# Designing an antibody Fv against PilZ

The target is the pilus assembly protein PilZ from Gammaproteobacteria.

Target sequence: MVDNDRRVHSRTALSAKVKVVHEQFGEFVFSTRDISDGGVFIVLNDEPFAPQLGDKVTVQVQGLPVPAPTLDMVVVRQTNDGFGLQFDQNDE

Starting Fv, with VH and VL each numbered sequentially: VH: QVQLQESGPGLVEPSGTLSLTCAVSGGSVSSNYAWTWVRQTPGTGLEWIGEIDNLEKTDYNPSLKSRVTISVDKSKNQFSLKLSSVIAADTAAYYCARLDQRKAKIDYWGQGTLVTVSS VL: DIQMTQSPSSLSASVGDRVSITCRASQNVNKNFNWYQQKPGKAPKLLINAASKLQSGVPSRVSGSGSGTDFTLTISSLQSEDFATYYCQQIYILPITFGQGTKVEIK

Folding the sequences together gives this model.
Amino acid sequence: MVDNDRRVHSRTALSAKVKVVHEQFGEFVFSTRDISDGGVFIVLNDEPFAPQLGDKVTVQVQGLPVPAPTLDMVVVRQTNDGFGLQFDQNDE
Amino acid sequence: QVQLQESGPGLVEPSGTLSLTCAVSGGSVSSNYAWTWVRQTPGTGLEWIGEIDNLEKTDYNPSLKSRVTISVDKSKNQFSLKLSSVIAADTAAYYCARLDQRKAKIDYWGQGTLVTVSS
Amino acid sequence: DIQMTQSPSSLSASVGDRVSITCRASQNVNKNFNWYQQKPGKAPKLLINAASKLQSGVPSRVSGSGSGTDFTLTISSLQSEDFATYYCQQIYILPITFGQGTKVEIK
């Protein structure tokens, strides 16, 4: 069996700030727990953000000397600690 | 279409390891889904055990987290469950299933396999 | 963990009856909520996703409603193939949890 750590997308444990915009809940700035080629995990503390799974959001990394691109993402998972986003893909 | 089939020993000794494999056909374990294990007893009903997604990220039920490992074998198009240190309360029907994270549903289930923990 | 409480635990009904099953979540799950049907010896079968979206092949006499904490599954005119056990499920916050089930039996 191939080692899962070696087959997993590159994942950075660095905390970053991201702006997340949701059509209904508006705009929030969250800290991340991890970032990878496939997605990002957002730390949720007391923010009033309770999306439906499958909801689309836009995400932009904050604090860079040049504005980061705005990324289209989908809410795919929630825990008590926060929620997971994946890149928006057009596959059914 | 997509089909899931559990296999593995139906009898496990107490303190041993429950080990099951789910074969996927009509689809790929590498696709953008979470590959899930659920168990069922008359006493506890349906209980989500955990899952592994296409990035091989695992999430486990906190009640079982210390004893559970879910893994994927992409070359065989299979995913597996190991539950260590089993006790009588682990006797259940075990299902593998596909979870669509984007639509928030479990859409395909295996037939289920009974595993009995008995000396 | 989010507890899912179904009511009633069982019911007896005749073909043609209207039946309703309720499910209460211990905290808000929005519409991240599903209904499953299970017949003896079979795996659960998804009926309704997102509280109210009927799955392909599910007859229109089956419907779901609700959001937040209170959800209802309704079968408007019970048929012989509807005698089964029904489970609710929240899929909002891990761990995923299910209701204890409601057995629908022939009167």

Every structure and outcome here is a computed prediction about the interface, with no laboratory measurement behind it.

## CDR-H3 and CDR-L1

Problem 1: What does VH R102L do in CDR-H3?

Solution: VH R102L ranks worse and is dropped. The arginine rests against target V74, hydrogen-bonds to the F87 backbone and forms a salt bridge with D88. The variant cannot be placed reliably, possibly because leucine's side chain can make neither polar interaction.

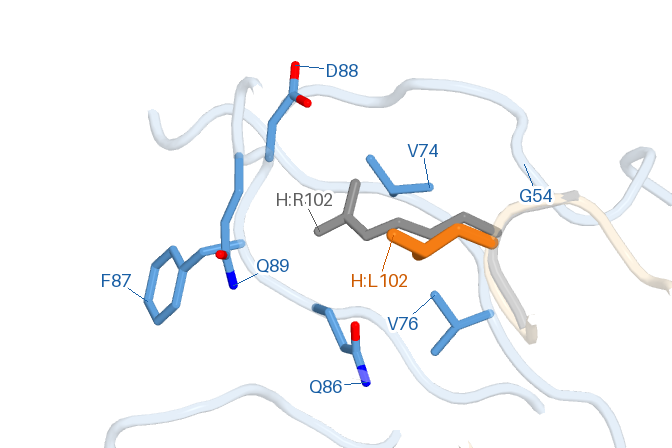
VH R102L overlaid on the earlier pose, with the old side chain gray, the new one orange, and target residues including V74, F87 and D88 blue. Dashes in these pictures mark polar contacts in a single prediction; the text counts only contacts that most of the models share.

Problem 2: How does VL N32S fare in CDR-L1?

Solution: With VL N32S, the Fv is expected to be a much stronger binder, and it becomes the working design. Asparagine touches target Q52 and L53, whereas serine concentrates on Q52, adding a backbone hydrogen bond. Elsewhere, target Q86 trades VH N32 and Q101 for VH D53, N54 and L55, and VL N30 loses its bond to target A50. The smaller residue may let the whole Fv settle differently.

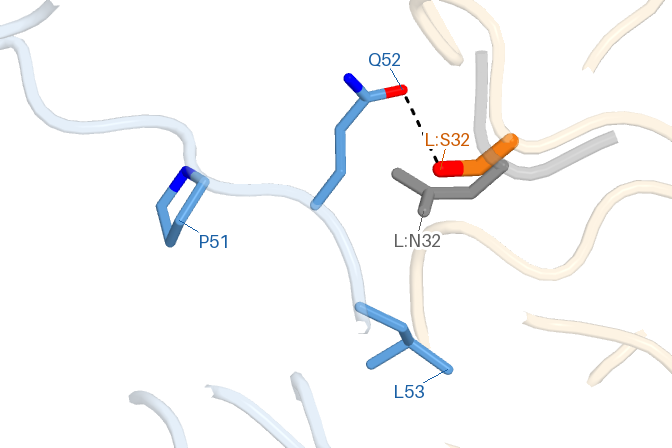
VL N32S beside target P51, Q52 and L53.

## CDR-H2 and the surrounding loops

Problem 3: What follows from VH K57V?

Solution: VH K57V ranks better and is kept. Both side chains lie against target R11 and R77, but lysine brings a positive charge close to R77. Valine probably preserves the packing while removing the repulsion.

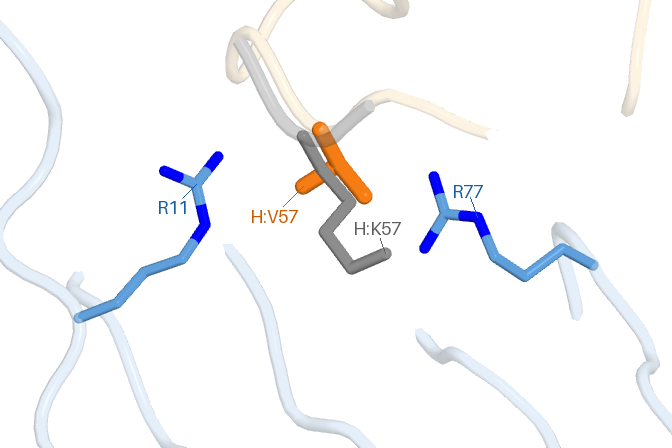
VH K57V beside target R11 and R77.

Problem 4: How do VH Y33K/A104Y and VL K31S/L94F perform together?

Solution: This set ranks far worse and is discarded. VH K33 largely loses the tyrosine's contact with target E92, and VL S32 loses its backbone bond to target Q52. New contacts, including VH Y104 with target Q52 and VL F94 with target R77, apparently cannot compensate. No single substitution can be blamed.

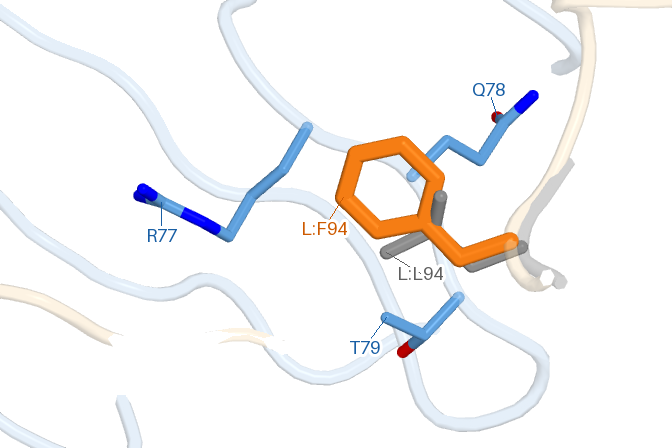
VL L94F beside target R77, Q78 and T79.

Problem 5: What happens with VH L55S?

Solution: VH L55S is expected to give a much weaker binder, so leucine stays. Leucine fits against target G38 and Q86, while serine only grazes G38. VL Y92 also slips off target Q52. Glycine leaves its backbone exposed, and a larger nonpolar side chain probably covers it better.

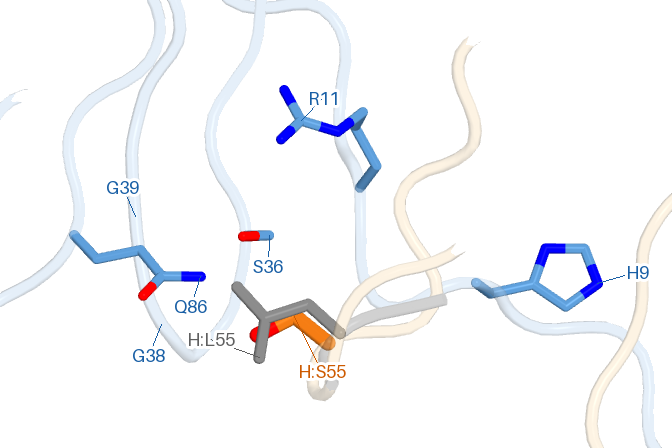
VH L55S near target S36, G38 and Q86.

Problem 6: Where does VH N32Y, in CDR-H1, leave the ranking?

Solution: VH N32Y ranks about the same and is not adopted. Asparagine packs and hydrogen-bonds with target D91, and tyrosine does both with target Q89, which looks like an even trade.

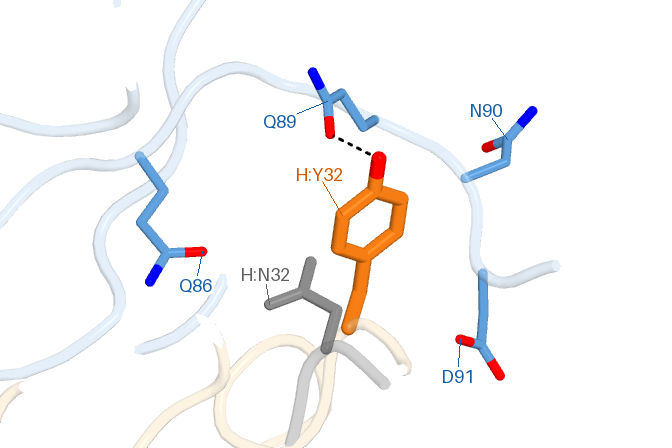
VH N32Y near target Q89 and D91.

Problem 7: What is the effect of VH N54D?

Solution: The design ranks worse with VH N54D, so asparagine remains. Both residues hydrogen-bond to target Q86, leaving the result unexplained by contacts. One possibility is the cost of a second negative charge beside VH D53.

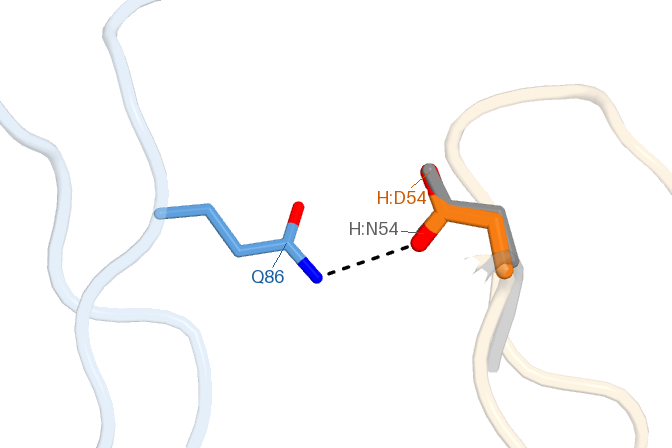
VH N54D beside target Q86.

## Around target L53, Q86 and T79

Problem 8: How does the interface respond to VH L99Y?

Solution: VH L99Y ranks far worse and is rejected. Leucine has no lasting target contact, and tyrosine merely brushes target L53. Yet VL K31 and S32 lose their backbone bonds to target Q52, and VL I91 comes away from target L53. The bulkier ring may disturb how VL sits.

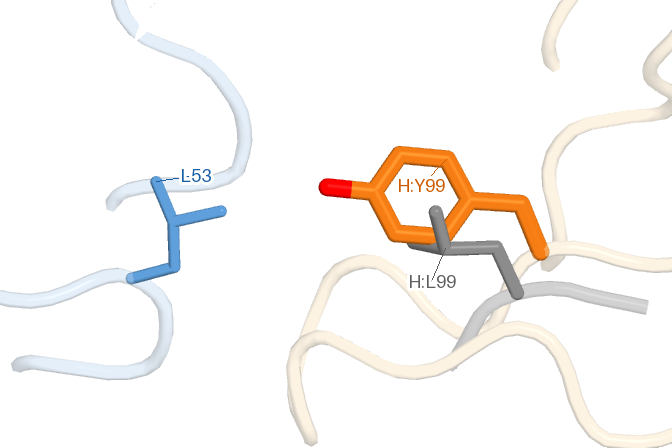
VH L99Y near target L53.

Problem 9: What does VH N32Q bring?

Solution: VH N32Q leaves the ranking essentially unchanged, and the working design keeps asparagine. Glutamine bonds to target Q86 and the F87 backbone in place of D91. VH Q101 gains a backbone bond to target G54, while VH R102 leaves target V74. These shifts seem to cancel.

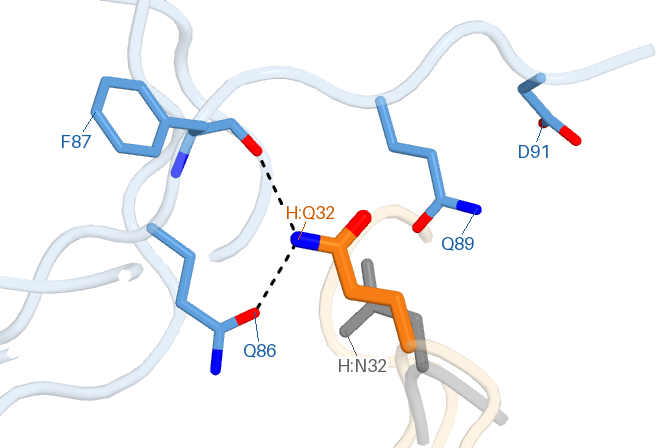
VH N32Q near target Q86, F87 and D91.

Problem 10: How does VL I93N play out in CDR-L3?

Solution: A weaker binder is expected from VL I93N, so it is set aside. Isoleucine lies across target Q78, T79 and N80. Asparagine gives up the N80 packing but hydrogen-bonds to N80 and the T79 backbone. Those bonds may not repay the cost of stripping water from an amide.

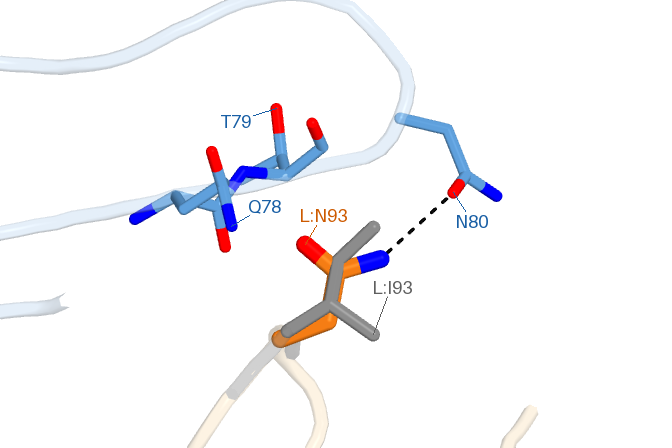
VL I93N beside target Q78, T79 and N80.

## Across the VH and VL loops

Problem 11: What comes of VH D53P/L55G/A104V with VL N30P?

Solution: The combination ranks far worse and is dropped. VH P53 loses the aspartate's salt bridge to target R77 and bond to Q86, VH G55 loses the packing against target G38 and Q86, and VH N54 also releases Q86. VH V104 and VL P30 keep their partners. Disruption of CDR-H2 is the likely cause, consistent with step 5, though it is not isolated here.

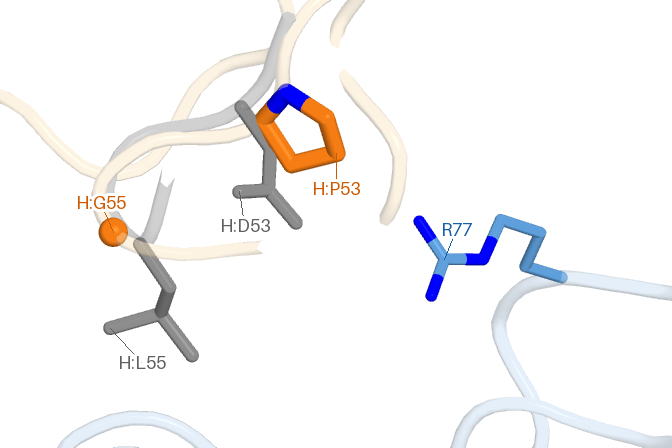
VH D53P/L55G near target R77, with the old binder overlaid on the new pose.

Problem 12: What about VH A104W with VL N30T/I91W/I93L?

Solution: These substitutions are expected to make a much weaker binder, and none is kept. Beforehand, VH A104 and VL I91 both touch target L53, VL N30 meets target Q52, and VL I93 spans target Q78 to N80. No dependable pose emerges afterwards, so crowding of L53 by two tryptophans is only a guess.

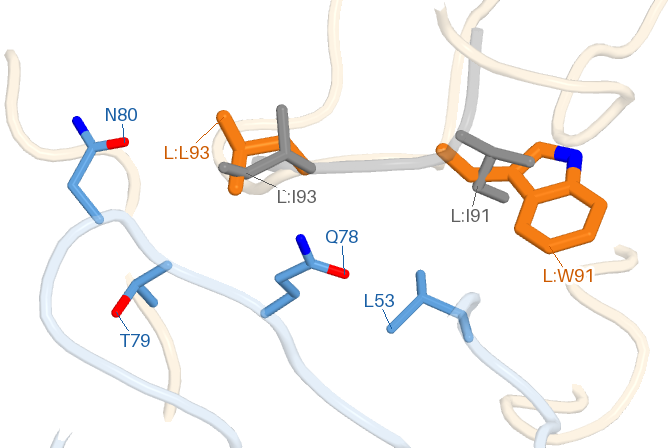
VL I91W/I93L with target L53, Q78, T79 and N80.

Problem 13: How does VH N32Y/V57S/D59E/R102A compare?

Solution: VH N32Y/V57S/D59E/R102A ranks far worse, and the working design stands. It alters the VH residues that pack against target R11 and R77, pair with R77's charge, and reach target V74 and Q89. The new arrangement is too uncertain to read. Since VH N32Y alone is neutral, suspicion falls on the others, including another loss of VH R102.

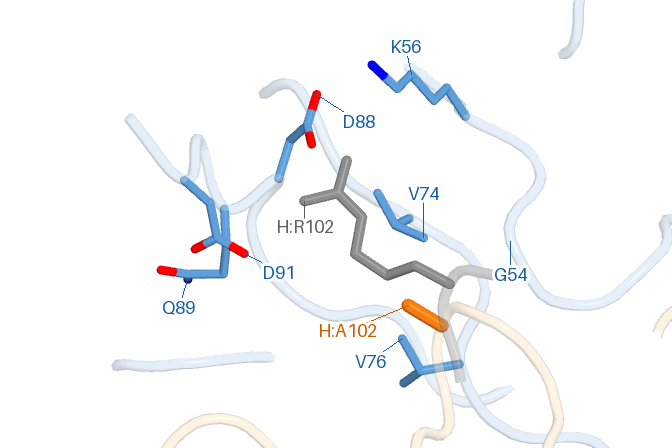
VH R102A with target V74, D88 and Q89.

Problem 14: What results from VH D53S/N54Y/V57T plus VL Y92W?

Solution: This variant ranks far worse and is not carried forward. The original VH residues engage target R11, R77 and Q86, while VL Y92 contacts target Q52 and Q78. Removing the VH D53 salt bridge may contribute, but without a trustworthy pose the cause stays open.

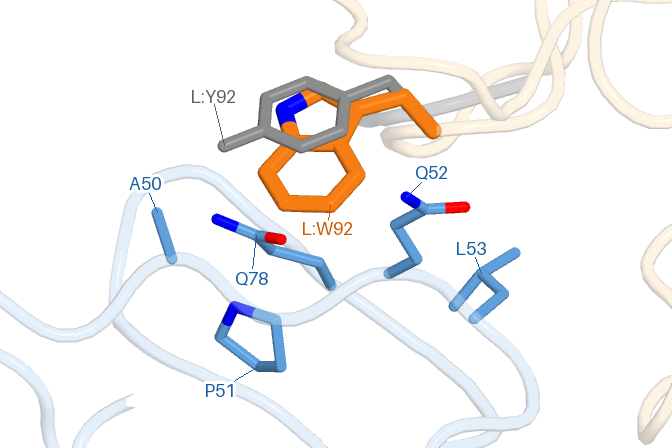
VL Y92W with target Q52, L53 and Q78.

Problem 15: Where do VH V29I/V57M and VL S32N/F33L land?

Solution: Together they rank worse and are discarded. VH M57 keeps target R11 but loses R77. The restored VL N32 scarcely reaches target Q52, and VL K31 and I91 lose their holds on target Q52 and L53, respectively. VH position 29 and VL position 33 make no stable target contact either way. Reversing step 2 plausibly explains part of the decline.

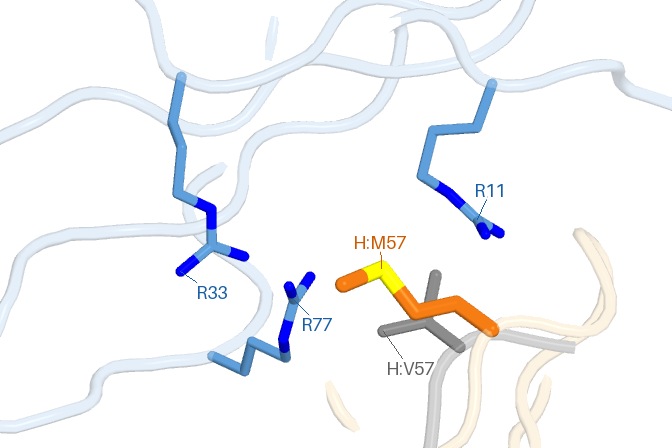
VH V57M near target R11, R33 and R77.

Problem 16: How does VH Y33S/D59Y/A104M fare with VL K31N?

Solution: The result is expected to be a far weaker binder and is rejected. The replaced residues contact target E92, R77, L53 and Q52, respectively, and the variant has no reliable placement. Tyrosine cannot reproduce the VH D59 salt bridge, which is one possible cause among several.

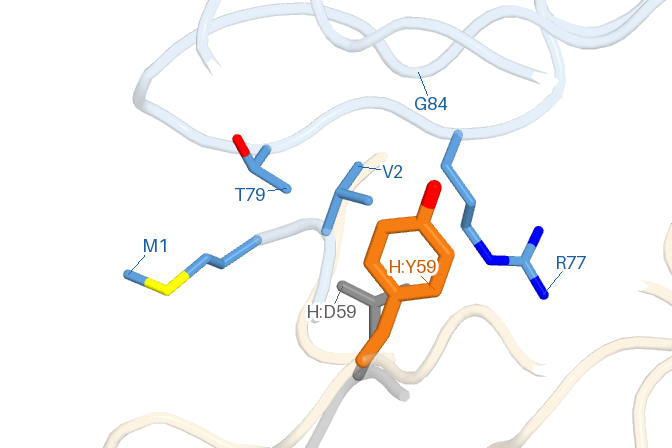
VH D59Y with target R77 and T79.

Problem 17: What does VH N32R do alongside VL N30Y/F33L/I96Y?

Solution: This set ranks better and becomes the working design. VH R32 replaces asparagine's hydrogen bond to target D91 with a salt bridge, and also bonds to target Q89 and the F87 backbone. VL Y30 extends its packing from target Q52 to A50. VL Y96 only skims the target, and VL L33 makes no lasting contact. As in step 9, VH Q101 gains target G54 and VH R102 loses target V74. Charge pairing and broader packing may both help, but their contributions cannot be separated.

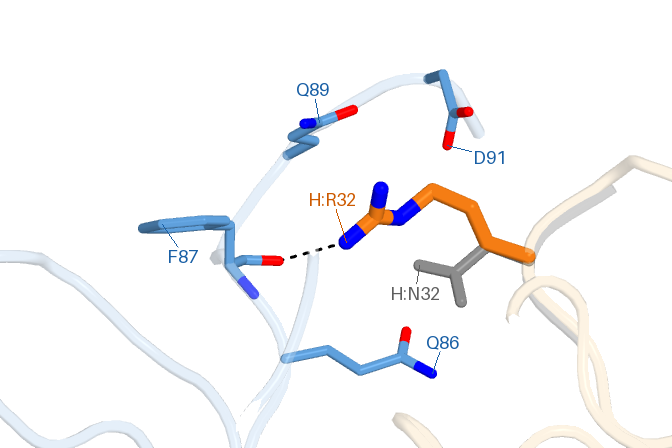
VH N32R beside target Q86, F87, Q89 and D91.

## The whole interface

The best design carries VH N32R/K57V and VL N30Y/N32S/F33L/I96Y. It ranks far better than the start, and its interface is predicted with confidence.

Final sequence: VH: QVQLQESGPGLVEPSGTLSLTCAVSGGSVSSRYAWTWVRQTPGTGLEWIGEIDNLEVTDYNPSLKSRVTISVDKSKNQFSLKLSSVIAADTAAYYCARLDQRKAKIDYWGQGTLVTVSS VL: DIQMTQSPSSLSASVGDRVSITCRASQNVYKSLNWYQQKPGKAPKLLINAASKLQSGVPSRVSGSGSGTDFTLTISSLQSEDFATYYCQQIYILPYTFGQGTKVEIK

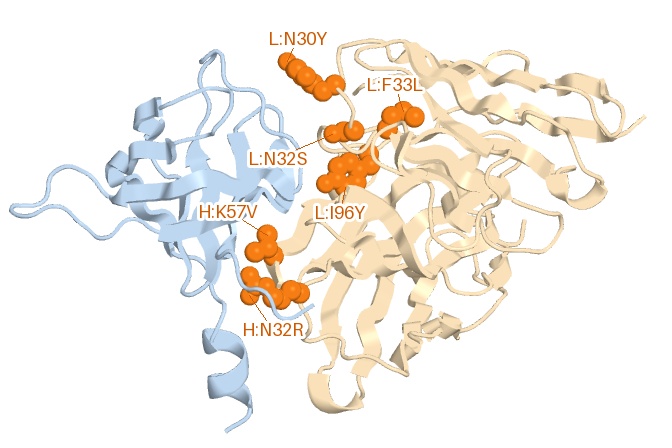
The final complex, with the target pale blue, the binder pale orange and the substituted side chains as orange spheres.

Around target R11, R77 and Q86, the predictions favor a CDR-H2 that mixes acidic and nonpolar side chains. VH D53 and D59 pair with R77, neutral VH N54 bonds to Q86, and VH L55 and V57 supply packing. Toward target F87 to D91, they favor keeping VH R102. VH position 32 is more tolerant, with arginine supported only as part of a combination.

On the VL side, the predictions favor a small serine at position 32 facing target Q52, and isoleucine over asparagine at 93 along target Q78 to N80. The best design also sets VL Y30 against target A50 and Q52 and VL I91 against target L53, while VL Y92 and L94 make backbone bonds to target Q78.

In VH, they disfavor lysine at 57, aspartate at 54, a small residue at 55, tyrosine at 99 and leucine at 102. Every set that enlarges VH A104 also ranks far worse, although that change is never tested alone.